# Minibinder design against Thermus thermophilus NADH-quinone oxidoreductase subunit 15

Target sequence: SASSERELYEAWVELLSWMREYAQAKGVRFEKEADFPDFIYRMERPYDLPTTIMTASLSDGLGEPFLLADVSPRHAKLKRIGLRLPRAHIHLHAHYEPGKGLVTGKIPLTKERFFALADRAREALAFA

Starting binder: MSELERLVDEAFEEAGPEAIEDALVEKARQNKRYFRDPDDVDEFLHRARRVARARGWRMGSYLRLFRKLLILMEE

Predicted starting complex, target first:
Amino acid sequence: SASSERELYEAWVELLSWMREYAQAKGVRFEKEADFPDFIYRMERPYDLPTTIMTASLSDGLGEPFLLADVSPRHAKLKRIGLRLPRAHIHLHAHYEPGKGLVTGKIPLTKERFFALADRAREALAFA
Amino acid sequence: MSELERLVDEAFEEAGPEAIEDALVEKARQNKRYFRDPDDVDEFLHRARRVARARGWRMGSYLRLFRKLLILMEE
């Protein structure tokens, strides 16, 4: 339980690093909400502690989000990262798979693939 | 018109610019059945931003409201 939640956190941090790098490279806005240190601290304790939904976004210069990410480590039924590209009508669930890293379904979500998805979402925003 | 769009429009008819964020949250709280996944929250907030912009009203961070509504949906 604690191991799988820690792995989910590590996947989330890696995804955030890609979002930040994308934003810097493309001149779009990166934002995140919720504190990750409390999440990690609580998951290392012997009893279940409350944690909160974490969210992040990429948005254009007008503040219109084209990529939204969310994770709820305490979700009773499924622990996963939701990755949404709403203007492109794409919704993916990502999880950490030991030995393979971050995956969507059975396909690795690499940084290169993530950047390609983000580019598609930006293009869809321009035409929406 | 979707139910989510109608709820936004109702909030803007009931509240002024200083109260609009609270009104949107309360409208969503009272109508959680229309918010089945995060895409519904995004649709709701997308319309709210368009209406606010058309009226010259300022709204807070999209991501903060998105997160607040997601938390509400899990309650």
């Amino acid at each position: 339980s604690a191991s799988s939640e820690r792995e989910l956190y590590e996947a989330w941090v890696e995804l955030l690093s890609w979002m930040r790098e994308y934003a810097q490279a493309k001149g779009v806005r990166f934002e995140k909400e919720a504190d990750f240190p409390d999440f990690i601290y609580r998951m290392e304790r012997p009893y279940d502690l409350p944690t909160t939904i974490m969210t992040a976004s990429l948005s254009d210069g007008l503040g219109e989000p084209f990529l939204l990410a969310d994770v709820s480590p305490r979700h009773a039924k499924l622990k996963r990262i939701g990755l949404r590209l709403p203007r492109a009508h794409i919704h993916l669930h990502a999880h950490y798979e030991p030995g393979k890293g971050l995956v969507t379904g059975k396909i690795p979500l690499t940084k290169e693939r993530f950047f390609a998805l983000a580019d598609r979402a930006r293009e869809a925003l321009a035409f929406a | 018109m979707s139910e989510l769009e109608r709820l936004v429009d109702e909030a803007f008819e009931e509240a002024g610019p200083e109260a609009i964020e609270d009104a949107l949250v309360e409208k969503a709280r009272q109508n959680k059945r229309y918010f089945r996944d995060p895409d519904d929250v995004d649709e709701f907030l997308h319309r709210a931003r368009r209406v606010a912009r058309a009226r010259g009203w300022r709204m807070g961070s999209y991501l903060r409201l998105f997160r607040k509504l997601l938390i509400l949906m899990e309650e």

Every structure and every effect on binding described here is computed, not measured.

## Polar contacts on helices 3 and 4

Round 1 makes the change E74D in the starting binder, the first template, and predicted binding stays about the same. The shorter acid gives up contact with target Ile53 and a hydrogen bond to Ser72, lying against target Pro50 and Pro73 instead. The change is not kept.

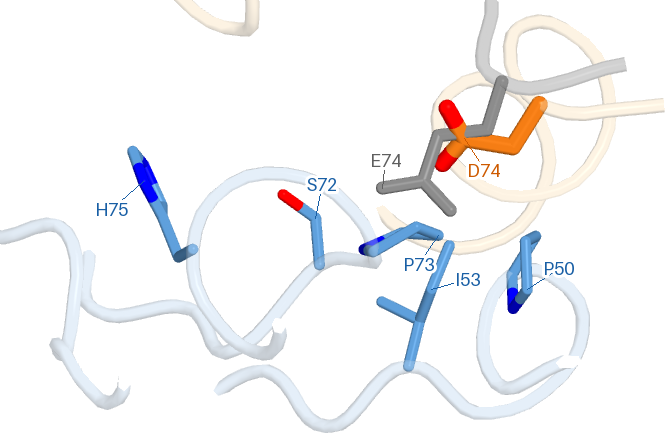
E74D near target Pro50, Ile53, Ser72 and Pro73, with the old side chain gray, the new one orange and target residues blue. Each close-up shows one of several predicted models, with close polar atoms joined by dashes; the description keeps to bonds found in a majority of the models.

In round 2, H46R leaves predicted affinity about level, and the template stands. His46 hydrogen bonds to target Glu64 and Arg87, whereas arginine forms a salt bridge with Glu64 and a hydrogen bond to the target's Pro65 backbone, apparently an even trade.

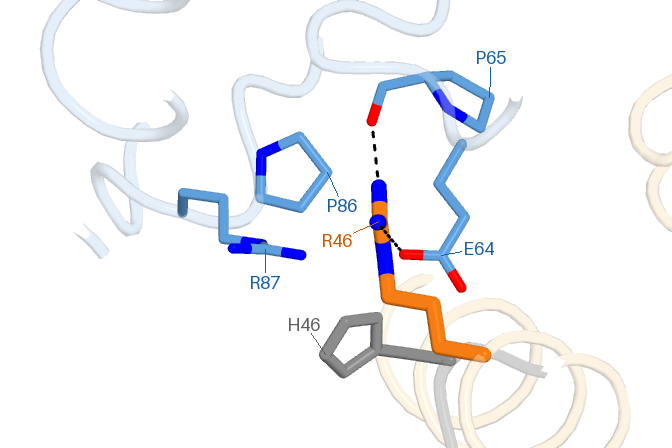
H46R beside target Glu64, Pro65, Pro86 and Arg87.

Round 3, R49Y + Y62L + E74V, is predicted to weaken binding greatly and is dropped. In the template, Arg49 hydrogen bonds to the target's Leu62 backbone, Tyr62 covers target Pro65 and Leu68, and Glu74 bonds to target Ser72. The variant cannot be placed reliably, so its contacts offer no explanation.

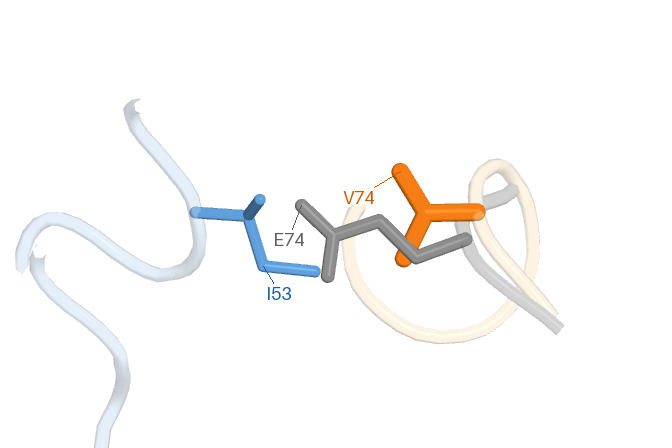
E74V near target Ile53, with the old binder superimposed on the new pose.

## The target's strands and the helices across them

With D42L + H46R + F66Y in round 4, predicted binding is much stronger, and this becomes the template. Leu42 keeps the aspartate's contact with target Pro86 but loses its salt bridge to Arg87. Arg46 pairs with target Glu64 and bonds to the Pro86 backbone. Tyr66 rests on target Thr55 and Leu68, as phenylalanine does, and its hydroxyl adds a hydrogen bond to target Asp70. H46R alone makes little difference, so the gain probably needs one or both of the other changes.

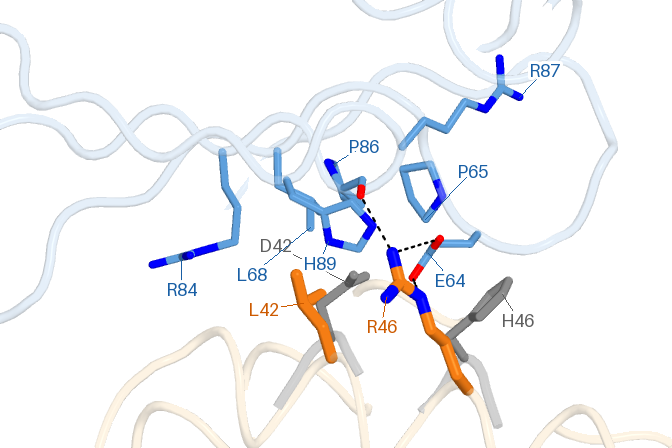
H46R and D42L among target Glu64, Leu68, Arg84, Pro86 and Arg87.

Round 5 tries R67H, and predicted affinity falls slightly. Histidine preserves the contacts with target Glu33, Ile53 and Thr55, but hydrogen bonds to Thr55 in place of Thr52. Binder Ile71 also leaves target Ile53. Arginine's reach and charge may suit this spot beside an acid a little better, and it stays.

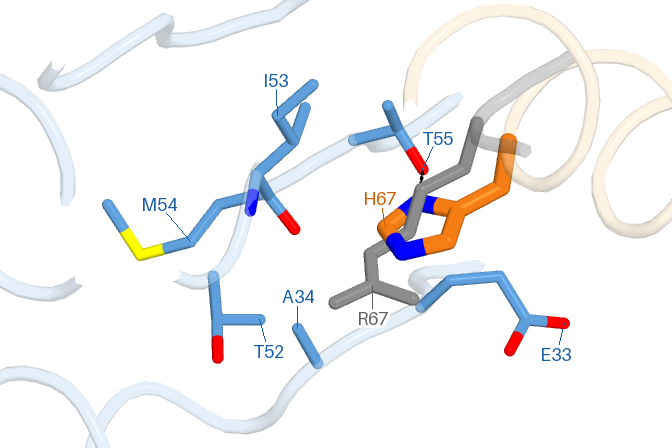
R67H beside target Glu33, Thr52, Ile53 and Thr55.

L42I, in round 6, is predicted to strengthen binding and is carried forward. Leucine touches only target Pro86, while isoleucine also meets target Leu68 and Arg84, and binder Tyr62 regains contact with Leu68. The two side chains are the same size, which suggests that branching nearer the backbone fits this patch better.

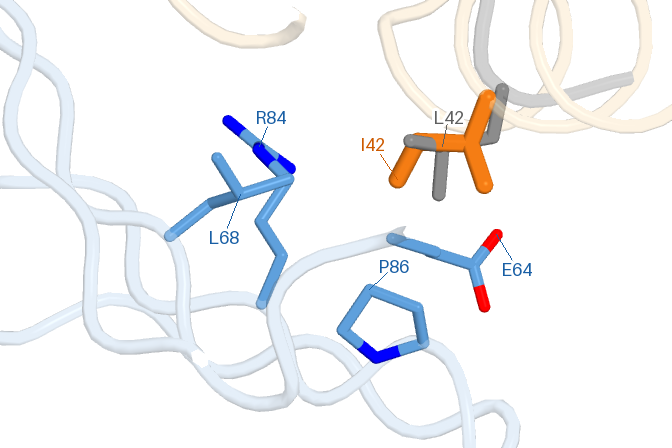
L42I with target Leu68, Arg84 and Pro86.

The round 7 variant, P38S + R49T + L63H, is expected to be a weaker binder and is set aside. Ser38 adds a hydrogen bond to target Arg84, while Thr49 loses the bond to target Leu62 and finds no lasting partner. His63 bonds to target Thr55 and Ser57 but lacks leucine's contact with Lys32. Binder Ile42 and Tyr62 both leave target Leu68. Lost packing may outweigh the new hydrogen bonds, though no single change can be blamed.

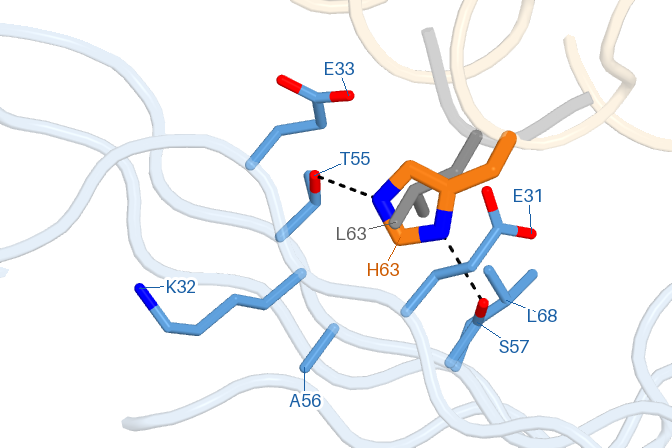
L63H among target Glu31, Lys32, Glu33, Thr55 and Ser57.

Round 8 makes L63M, and predicted affinity falls sharply, so Leu63 stays. Methionine keeps most of leucine's neighbors, exchanging target Lys32 for Leu68. Nearby, binder Arg64 comes off target Glu33 and binder Arg67 off target Thr55. A longer, unbranched chain may seat helix 4 less well, although these modest shifts do not fully explain so large an effect.

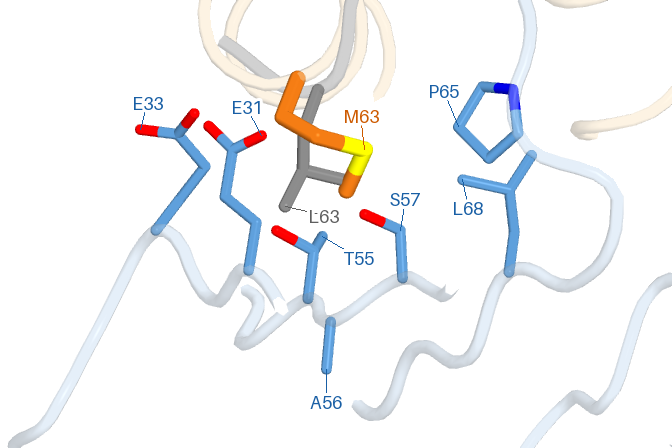
L63M among target Glu31, Glu33, Thr55, Ser57 and Leu68.

## Around target Glu64 and Arg84

Predicted binding is stronger with R49L in round 9, and the change joins the template. Arginine's hydrogen bond to the target's Leu62 backbone gives way to leucine lying against target Gly63 and Glu64. Covering this loop may be worth more than a hydrogen bond for which water competes.

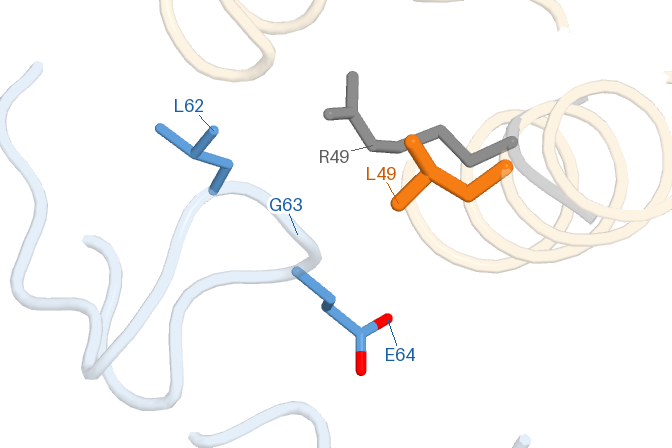
R49L beside target Leu62, Gly63 and Glu64.

Round 10's change, P38D, is predicted to weaken binding and is not kept. Proline's packing against target Arg84 becomes a salt bridge, and binder Asp39 pairs with the same arginine. However, binder Ile42 loses target Leu68 and Pro86. The rigid proline may help position helix 3 for that nonpolar contact.

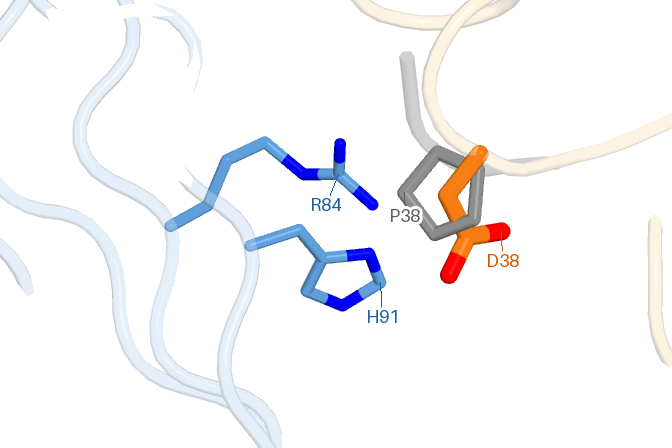
P38D near target Arg84 and His91.

Round 11 combines I42D + L45V + R46D, and predicted binding is much weaker, leaving the template as it is. No reliable pose emerges. Plausibly, Asp42 is a poor substitute for isoleucine on target Leu68 and Pro86, and Asp46 repels target Glu64 where arginine attracts it. Binder Leu45 has no consistent target contact to lose, but the three effects cannot be separated.

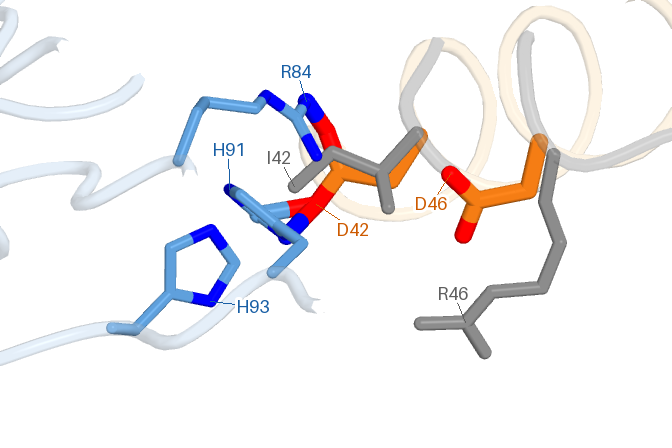
I42D and R46D with target Arg84, His91 and His93, the old binder overlaid on the new pose.

In round 12, Y62L makes predicted affinity fall steeply. Tyrosine spans target Glu64, Pro65 and Leu68, but leucine reaches only Pro65. Binder Arg46 also loses its salt bridge to Glu64, though binder Arg53 picks one up. The broad ring seems to support the surrounding contacts, and it is retained.

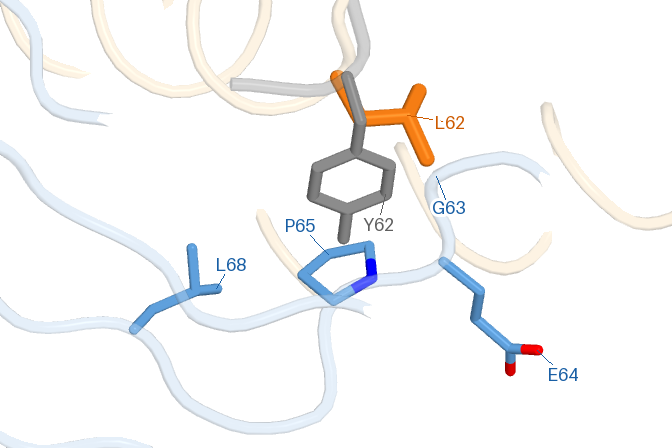
Y62L beside target Gly63, Glu64, Pro65 and Leu68.

Round 13 introduces L49K, which is expected to give a weaker binder. Lysine only grazes target Leu62 and gives up leucine's hold on Gly63 and Glu64. As with arginine, a long charged chain appears less suited to this loop, so Leu49 remains.

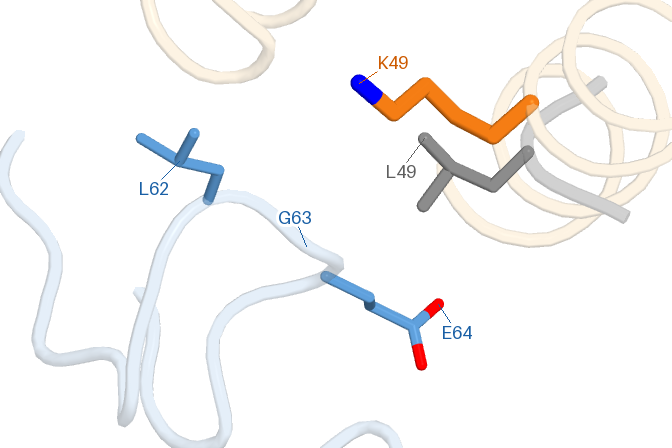
L49K near target Leu62, Gly63 and Glu64.

With R46H in round 14, predicted binding is weaker, and the template keeps arginine. The salt bridge to target Glu64 becomes a hydrogen bond, and the bond to the target's Pro86 backbone disappears. Binder Leu49 loses target Gly63, and binder Tyr62 loses Glu64. Since histidine and arginine are about equal in round 2, arginine's advantage probably depends on the changes adopted around it.

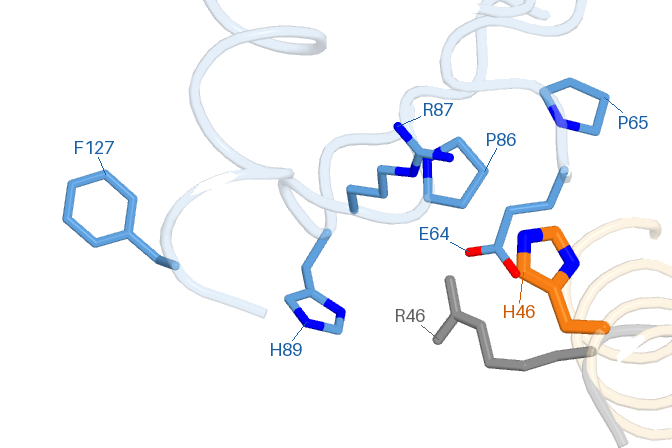
R46H among target Glu64, Pro65, Pro86 and Arg87.

## Helix 2 and the binding face of helix 3

Round 15 tests E21D, with essentially no shift in predicted affinity, and the change is not adopted. Neither acid makes lasting contact with the target from this helix 2 position, which likely explains the indifference.

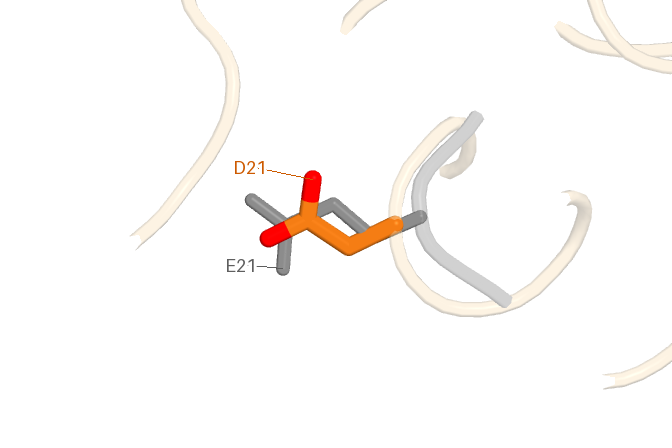
E21D, with no target residue near enough to be drawn.

R46W, in round 16, is predicted to weaken binding greatly and is discarded. Tryptophan lies against target Glu64, Pro86, Arg87 and Leu125, but makes neither arginine's salt bridge nor its backbone hydrogen bond. Binder Arg50 also ends up near the like charge of target Arg87. The added bulk apparently cannot make up for the poorer polar interactions.

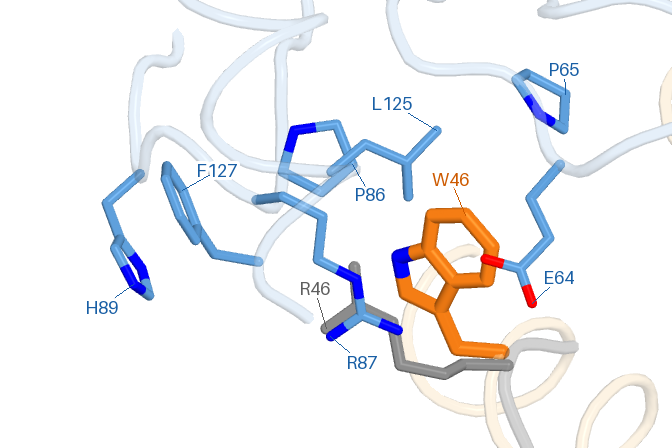
R46W among target Glu64, Pro86, Arg87 and Leu125.

Round 17 makes D39E, and predicted affinity rises, so the change is kept. Aspartate hydrogen bonds to target His91. Glutamate keeps that bond, rests against the histidine and forms a salt bridge with target Arg84, probably thanks to its extra methylene.

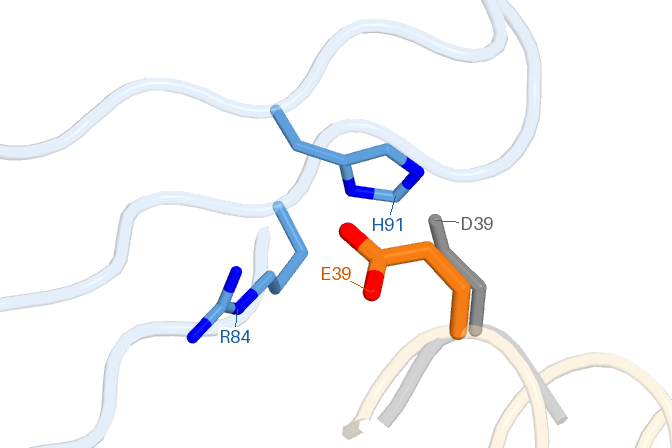
D39E beside target Arg84 and His91.

## The interface as a whole

The best design carries D39E + D42I + H46R + R49L + F66Y. It is expected to be a much stronger binder than the start, and its interface is modelled with confidence.

Final binder: MSELERLVDEAFEEAGPEAIEDALVEKARQNKRYFRDPEDVIEFLRRALRVARARGWRMGSYLRLYRKLLILMEE

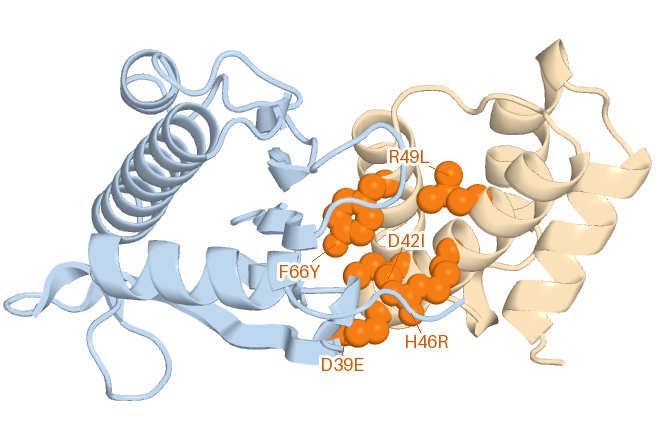
The final complex, with the target pale blue, the binder pale orange and side chains that differ from the start as orange spheres.

On binder helix 3, the predictions favor branched nonpolar residues alongside long charged ones. Ile42 covers target Leu68, Arg84 and Pro86, and Leu49 covers the target loop at Gly63 and Glu64. Glu39 reaches target Arg84 and His91, while Arg46 pairs with Glu64. Proline is preferred at position 38.

On helix 4, they favor an aromatic Tyr62 over target Pro65 and Leu68, a leucine at 63 against the target's strands and, more mildly, an arginine at 67. Tyr66 offers a hydrogen bond to target Asp70, though its contribution is never tested alone.

The predictions argue against methionine at binder position 63, leucine at 62, tryptophan at 46, aspartate at 38 and long basic side chains at 49. A new salt bridge or hydrogen bond appears to be a poor bargain when it costs the packing around target Leu68 and Pro86.